The target is a bacterial tRNA-binding protein.

Target sequence: MVERDPTAARSPAFAAAPVRAEIDAATLDKLDVRVGTIRAADPIPATDRLAVLTVDFGDRTRSIVAGIRAERSSLASVIGAQALFVLNLPPKTIRGQLSEGMLFDVGFADGLQAAFAQPEWPMPDGVRVG

Starting nanobody, numbered sequentially along the chain like the target: QVQLVESGGGLVQAGGSLRLSCAASGRTSSLNSMGWFRQAPGKEREIVGAINLSSGRTYYADSVRGRVTISRDYAQNTVYLQMNSLKPEDTAVYYCAADESWYNLFDLGPEDYDYWGQGTQVTVSS

Here is the predicted structure of the unmutated complex.
């Protein structure tokens, strides 16, 4: 896996997407986004891009399927990292693996090599975003 | 409550090109991604490629990389598969599929898609 320097993703051709329609604060408050620590990351067999993350949110861990393998030479590099996750999506089985949340990435929607969104400092697992 | 209808299949000579269309109708605003699959006689259904409907990002299987392009027409709620440099081994029934998942992932299996079209036959003669 090639580790990407975020500054290398600053190609001269990048143009920010238009801002989406306004929402109210009540809509924003429906999202449950929290800090979690990745305790394990296991490749999903028969896929090139998917791994099951075991993510610690303080009270318990969750399994979360994420497409992080193409951006990295090794999944070992993500163990111990904190990232942001959406917790209140319905659980879903993906490639035979239960996913109990969604990794909140940076770059995927804009066609870039996606990176983690991370707290500025280490934070307690399960701390809320927003 | 999404219906998918493929069209554009047919007979084409090796080295030729073909464009398939997948028209989506019904509650299409709930869709997250769409993909193209194919199934040759006696083989398992395999992914050809996929497009994330929010970001426009595309994914292509290695067997077709460099020879296919997936695109979307927002005005007509249609996804296209442009296939070039066709080979006899590309002969198959091609299916459009769509999912309502909340995730931005590729490398999904057929079991992960919620809606399927009826398929359109592509035959590549040598």
């Amino acid at each position: 896996m090639v580790e990407r320097d975020p500054t290398a993703a600053r190609s001269p051709a990048f143009a920010a997407a238009p801002v989406r329609a306004e929402i109210d604060a009540a809509t924003l408050d429906k999202l449950d986004v929290r800090v979690g620590t990745i305790r394990a990351a296991d490749p999903i067999p028969a896929t090139d891009r998917l791994a099951v993350l075991t993510v610690d949110f303080g009270d318990r861990t969750r399994s979360i399927v994420a497409g992080i393998r193409a951006e990295r030479s090794s999944l070992a590099s993500v163990i111990g990292a904190q990232a942001l996750f959406v917790l209140n999506l319905p659980p879903k089985t993906i490639r035979g693996q239960l996913s109990e949340g969604m990794l909140f990435d940076v770059g995927f929607a804009d066609g870039l090599q996606a990176a983690f969104a991370q707290p500025e400092w280490p934070m307690p697992d399960g701390v809320r975003v927003g | 409550q999404v219906q998918l209808v493929e069209s554009g299949g047919g007979l084409v000579q090796a080295g030729g090109s073909l464009r398939l269309s997948c028209a989506a109708s019904g509650r299409t605003s709930s869709l997250n991604s769409m993909g193209w699959f194919r199934q040759a006689p006696g083989k398992e259904r395999e992914i050809v490629g996929a497009i994330n409907l929010s970001s426009g990002r595309t994914y292509y299987a290695d067997s077709v990389r460099g020879r296919v392009t997936i695109s979307r027409d927002y005005a007509q709620n249609t996804v296209y598969l442009q296939m070039n440099s066709l080979k006899p081994e590309d002969t198959a029934v091609y299916y459009c599929a769509a999912d309502e998942s909340w995730y931005n992932l590729f490398d999904l299996g057929p079991e992960d898609y919620d809606y399927w079209g009826q398929g359109t036959q592509v035959t590549v003669s040598s």

All structures and binding effects described here come from computation, not from measurement.

Round 1 makes p.Tyr103Ile/p.Asn104Ile/p.Glu111Asp in the nanobody's CDR3, and the modelled interface deteriorates. In the starting design, Tyr103 rests against target Lys92 and Ile94, Asn104 against target Phe108, and Glu111 forms a salt bridge with target Arg95. The variant has no reliable pose, so its contacts are unknown. Losing the ring or shortening the acid could each matter.

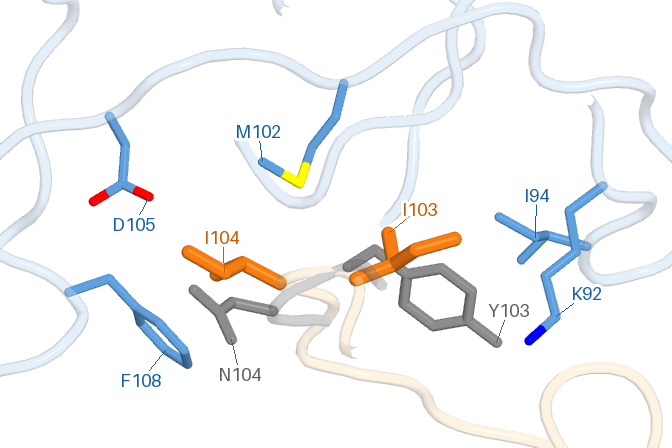
p.Tyr103Ile/p.Asn104Ile near target Lys92, Ile94 and Phe108, with old side chains gray, new ones orange and target residues blue. In every panel, a dashed line is a polar contact in that particular model; some don't hold up in repeat predictions, and the text doesn't count them.

With p.Asn52Arg/p.Trp102Tyr/p.Tyr103Leu in round 2, the modelled interface deteriorates again. Asn52 in CDR2 only grazes target Phe108, while Trp102 leans on target Leu89. No convincing pose emerges. Both rounds replace Tyr103 with an aliphatic residue, which hints that its ring matters without isolating it.

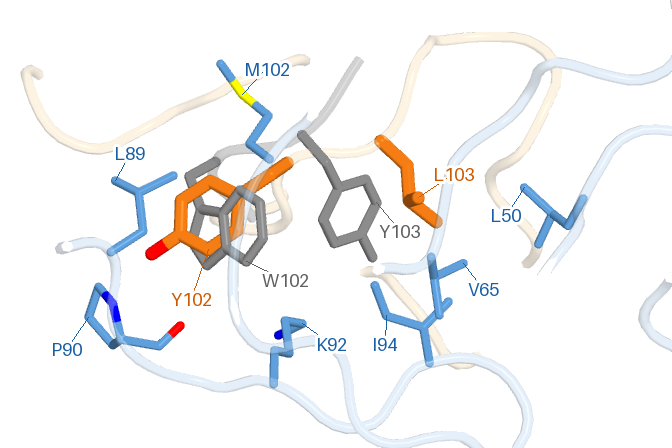
p.Trp102Tyr/p.Tyr103Leu beside target Leu89, Lys92 and Ile94.

Round 3 tries p.Phe106Tyr alone, and the modelled interface deteriorates. The original CDR3 ring lies against target Phe108, and the variant cannot be placed with confidence. The only addition is a hydroxyl, so this spot may lack room or a partner for a polar group.

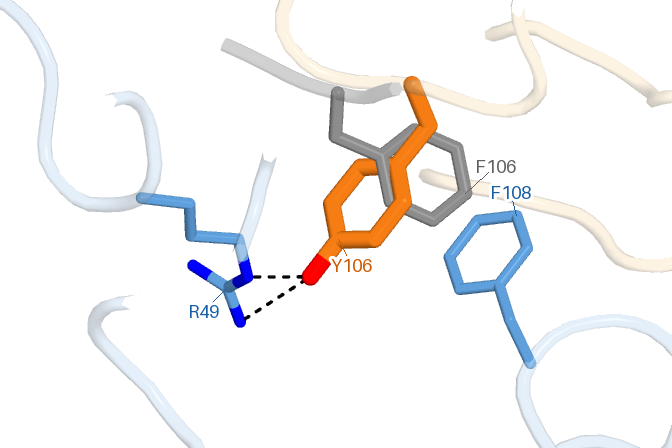
p.Phe106Tyr with target Arg49 and Phe108.

The modelled interface also deteriorates in round 4, under p.Asp107Tyr/p.Leu108Trp/p.Gly109Phe. Asp107 touches target Thr47 and Arg49, hydrogen-bonds to the backbone of target Asp48 despite their like charges, and holds target Arg95 through a salt bridge and a backbone hydrogen bond. Leu108 and Gly109 only brush the target. Three bulky rings, one replacing the acid, probably suit this charged patch poorly, though there is no dependable pose to check.

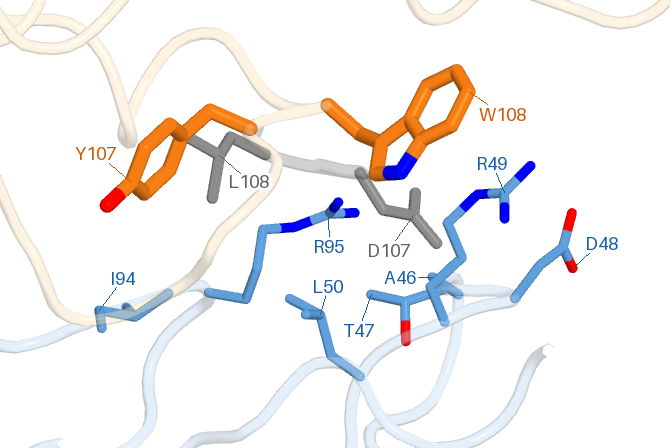
p.Asp107Tyr/p.Leu108Trp laid onto the earlier pose, near target Asp48, Arg49 and Arg95.

In round 5, p.Trp102Leu leaves the modelled interface essentially unchanged. Leucine contacts target Lys92 instead of Leu89, and the nanobody's Tyr103 switches the opposite way. Ser101 loses target Lys92, and Ser55 in CDR2 loses target Ala109. Neighbouring side chains seem able to trade partners in this pose. The starting design remains the current lead.

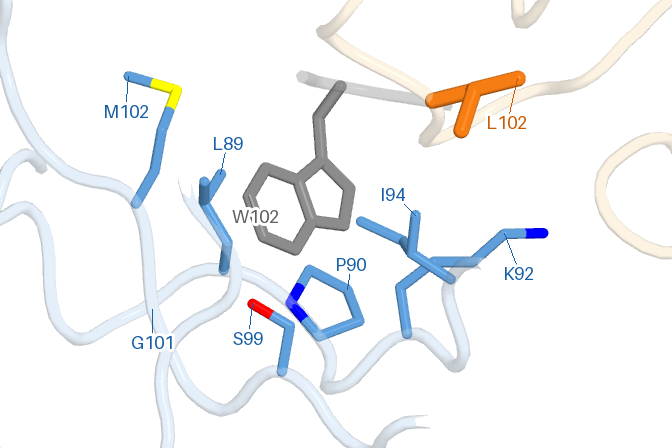
p.Trp102Leu among target Leu89, Lys92 and Met102.

Round 6 combines p.Tyr59Gln/p.Asp107Trp/p.Leu108Ile, and the modelled interface deteriorates. Tyr59 in CDR2 lies against target Arg49, so the changes remove both a ring and an acid from beside that arginine. With the variant's position uncertain, the cost cannot be divided among the three.

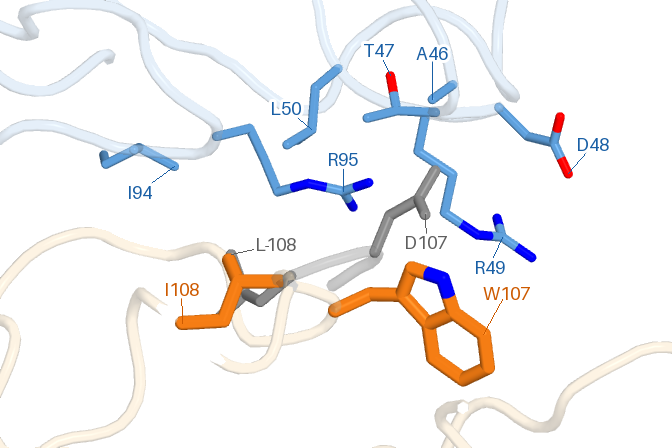
p.Asp107Trp/p.Leu108Ile superimposed on the earlier pose, with target Arg49, Ile94 and Arg95.

After p.Asp112Ser in round 7, the modelled interface holds steady. The CDR3 aspartate contacts target Ile94 and Arg95 and hydrogen-bonds to the latter's backbone. Serine instead bonds to the backbone of target Thr93, and through its own backbone to target Lys92. The nanobody's Glu111 picks up the backbone of target Arg95 and Gly96, while Leu105 loses target Ile94. One set of hydrogen bonds apparently substitutes for another, and the change is not kept.

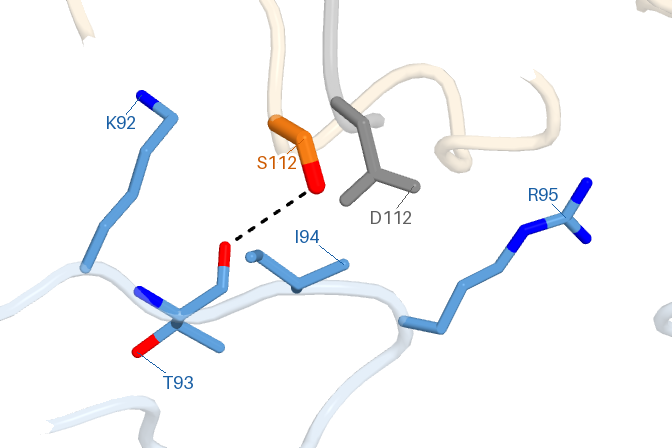
p.Asp112Ser alongside target Lys92, Thr93, Ile94 and Arg95.

Round 8 brings p.Tyr59Glu/p.Asp107Asn/p.Gly109Asp, and the modelled interface deteriorates. Asparagine keeps the shape of Asp107 but cannot form its salt bridge to target Arg95. The two new acids do not rescue the design, which finds no trustworthy pose, so placement may count for more than total charge.

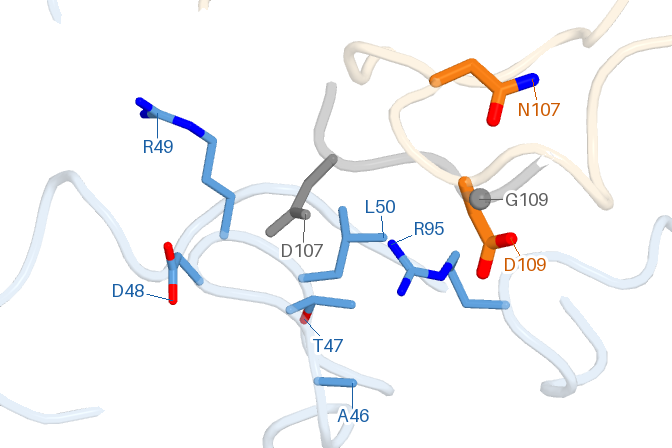
p.Asp107Asn/p.Gly109Asp overlaid on the earlier pose, near target Asp48, Arg49 and Arg95.

For p.Tyr59Asp/p.Asn104Met/p.Leu108Asp in round 9, the modelled interface likewise deteriorates. The replaced residues lie by target Arg49, Phe108 and Ile94, respectively. An acid beside hydrophobic Ile94 may be costly, but without a credible pose that is a guess.

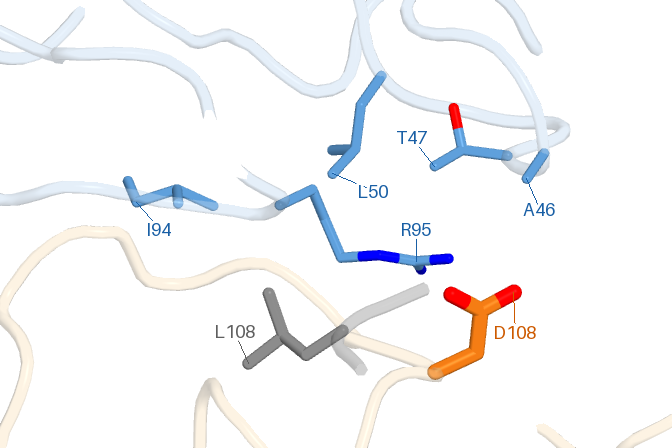
p.Leu108Asp laid onto the earlier pose, with target Leu50, Ile94 and Arg95.

Round 10 tests p.Leu105Arg, and the modelled interface deteriorates. This CDR3 leucine nestles against target Leu50, Ala66 and Ile94, all nonpolar. Arginine probably forces a long, charged side chain into a site that cannot solvate it, and the variant does not settle reliably on the target.

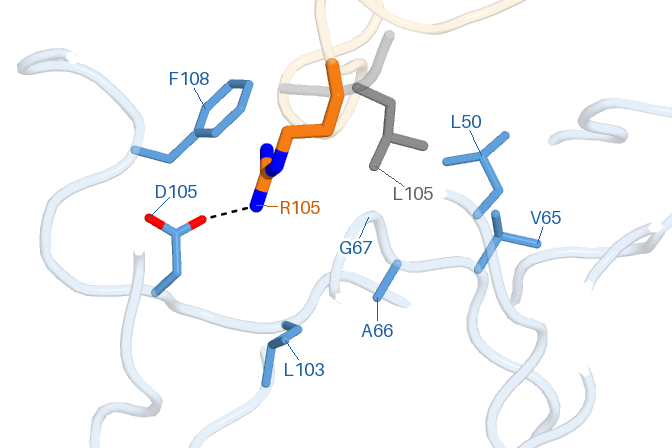
p.Leu105Arg among target Leu50, Val65 and Ala66.

Round 11 makes p.Tyr113Ile, and the modelled interface improves greatly. Neither residue at this CDR3 position keeps a steady target contact, yet the pose shifts. The nanobody's Tyr103 now rests on target Val65 and hydrogen-bonds to its backbone and to target Ser99. Ser55 loses target Ala109, and Arg57 and Asn104 stop packing against target Phe108. The effect looks indirect, perhaps through the shape of the CDR3 loop. This variant becomes the current lead.

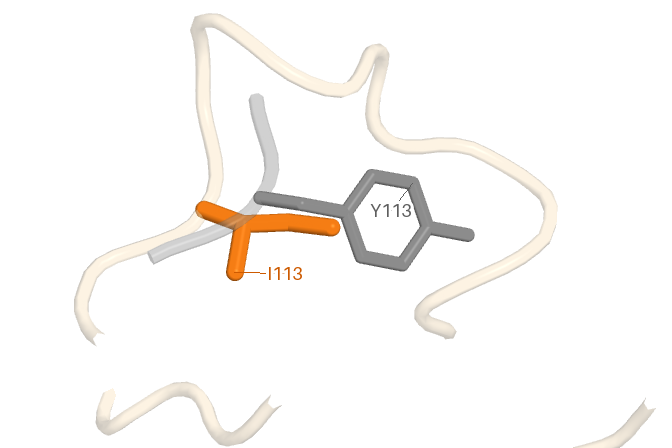
p.Tyr113Ile, with no target residue close enough to draw.

Under p.Trp102Val/p.Asp107Tyr/p.Asp114Asn in round 12, the modelled interface deteriorates sharply. In the current lead, Trp102 lies on target Met102, and Asp107 and Asp114 form salt bridges with target Arg49 and Lys92, respectively. Removing both acids while shrinking a hydrophobic contact plausibly explains why no firm pose remains.

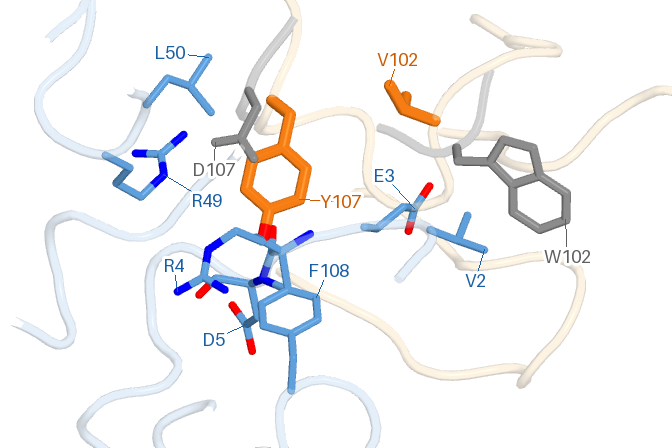
p.Trp102Val/p.Asp107Tyr laid onto the earlier pose, with target Arg49, Leu50 and Phe108.

Round 13 applies p.Ser54Ala/p.Arg57Leu/p.Asp112Glu, and the modelled interface deteriorates markedly. The two CDR2 changes remove hydrogen bonds to target Arg20 and the backbone of target Phe108, with Leu57 moving against target Ala109 and Asp110. Glu112 keeps the aspartate's contacts and adds target Thr93. The pose shifts, pairing the nanobody's Arg65 with target Glu3 and Trp102 with target Val86. The lost bonds may contribute, but the contacts do not clearly explain so large a decline.

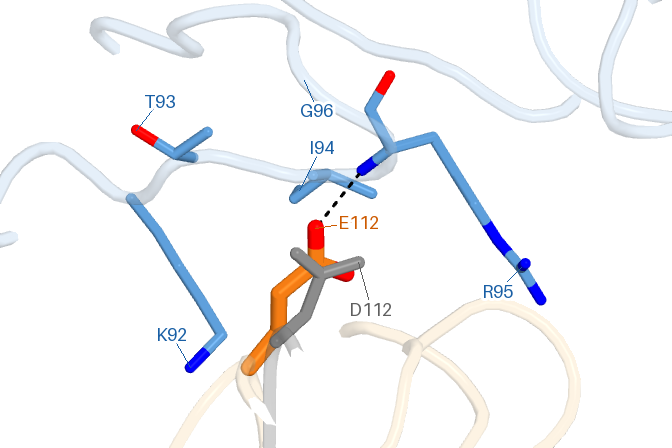
p.Asp112Glu beside target Lys92, Thr93, Ile94 and Arg95.

A steep deterioration of the modelled interface follows p.Asn104Val/p.Asp107Gly/p.Asp112Gly in round 14. Asn104 hardly reaches the target, but the two aspartates engage target Arg49 and the stretch from Lys92 to Arg95. Glycines remove their side chains and probably loosen the loop. The variant's placement is unresolved.

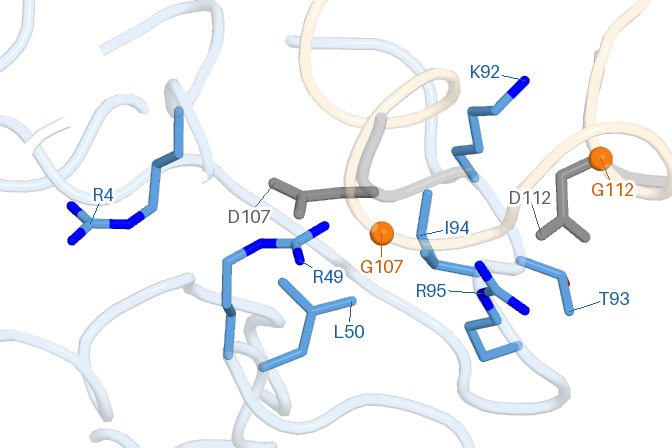
p.Asp107Gly/p.Asp112Gly overlaid on the earlier pose, near target Arg49, Lys92 and Arg95.

Round 15 introduces p.Asp99Gly/p.Tyr103Arg/p.Asp107Ser, and the modelled interface deteriorates severely, leaving no reliable pose. The changes eliminate Asp99's salt bridge to target Lys92, Asp107's to target Arg49, and the tyrosine that bonds to target Val65 and Ser99. They also make CDR3 more positive, which likely clashes with these basic target residues.

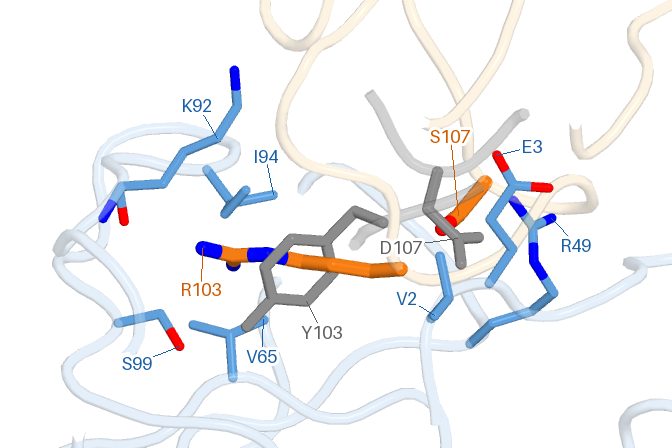
p.Tyr103Arg/p.Asp107Ser laid onto the earlier pose, with target Arg49, Val65, Ile94 and Ser99.

With p.Ser101Thr/p.Tyr103Arg/p.Asp112Ser in round 16, the modelled interface deteriorates. Thr101 keeps its contact with target Lys92, and Ser112 bonds to target Lys92 and Thr93. In a shifted pose, Arg103 turns to target Asp105, forming a salt bridge, and to target Phe108. Trp102 takes over target Val65 and Ile94, and Tyr59 meets target Phe108. The new contacts may not repay the tyrosine's lost hydrogen bonds, although the other changes could contribute.

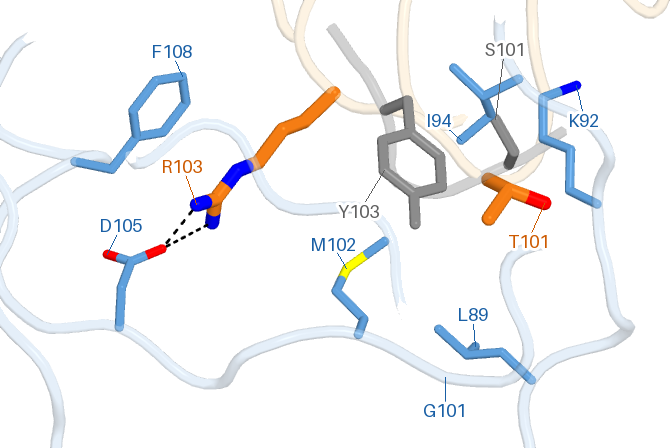
p.Ser101Thr/p.Tyr103Arg with target Lys92, Asp105 and Phe108.

Round 17 tries p.Trp102Phe, and the modelled interface deteriorates substantially. The smaller ring sits on target Ile94 instead of Met102 as the pose shifts. Ser101 loses target Lys92, and CDR2 exchanges its bonds to target Arg20 and Phe108 for other contacts with target Phe108, Asp110 and Gly111. In this background, the smaller ring seems not to hold the earlier arrangement.

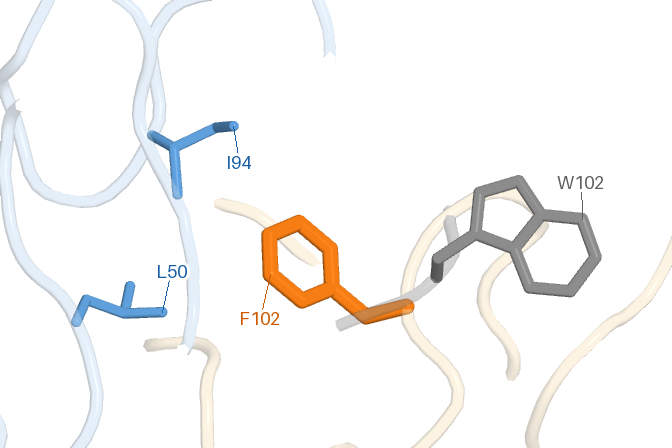
p.Trp102Phe near target Leu50 and Ile94, with the old nanobody laid onto the new pose.

In round 18, p.Ser33Asn/p.Trp102Phe/p.Leu108Ile is made, and the modelled interface improves. Position 33 in CDR1 has no lasting target contact before or after. The pose shifts, and Phe102 now covers target Leu89 and Met102. Ile108 retains leucine's packing against target Lys92 and Ile94 and adds a backbone-to-backbone hydrogen bond with target Arg95, which Phe106's backbone also engages. Asp112 trades target Ile94 for Thr93 and Gly96, while CDR2 loses its bonds to target Arg20 and Phe108.

Since p.Trp102Phe alone is harmful, its effect depends on at least one companion change. Beta-branched isoleucine may favor the extended backbone that pairs with the target, but no variant isolates this. All three changes are kept.

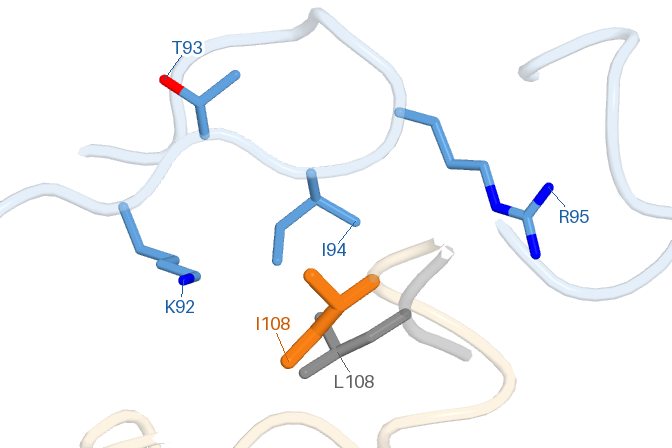
p.Leu108Ile alongside target Lys92, Thr93, Ile94 and Arg95.

The best design overall carries p.Ser33Asn/p.Trp102Phe/p.Leu108Ile/p.Tyr113Ile. Its modelled interface is greatly improved over the start and is predicted with moderate confidence.

Final sequence: QVQLVESGGGLVQAGGSLRLSCAASGRTSSLNNMGWFRQAPGKEREIVGAINLSSGRTYYADSVRGRVTISRDYAQNTVYLQMNSLKPEDTAVYYCAADESFYNLFDIGPEDIDYWGQGTQVTVSS

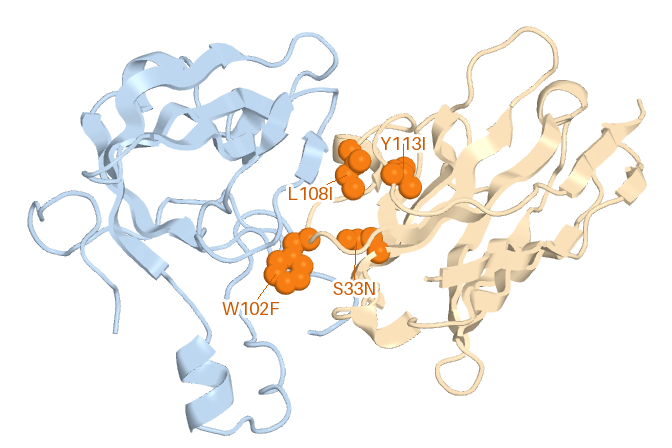
The whole final complex, with the target pale blue, the nanobody pale orange and side chains that differ from the start as orange spheres.

For this target, the predictions favor a CDR3 that runs along target Lys92 to Gly96, making backbone hydrogen bonds from nanobody positions 106, 107, 108 and 112. They favor acids at 99 and 114 for target Lys92, and at 107 for target Arg49. Every variant lacking Asp107 fares worse, though each also carries other changes. Position 103 suits tyrosine, whose ring packs against target Val65 and Ile94 while its hydroxyl can hydrogen-bond. Hydrophobic residues fit at 102, against target Leu89 and Met102, and at 108, against target Ile94, with the best choice at 102 depending on the rest of the design. Isoleucine is favored over tyrosine at 113, even without direct contact, and 112 accepts aspartate or, in the starting design, serine.

The predictions argue against arginine at 105, tyrosine at 106, and combinations that strip the CDR3 acids or replace Tyr103.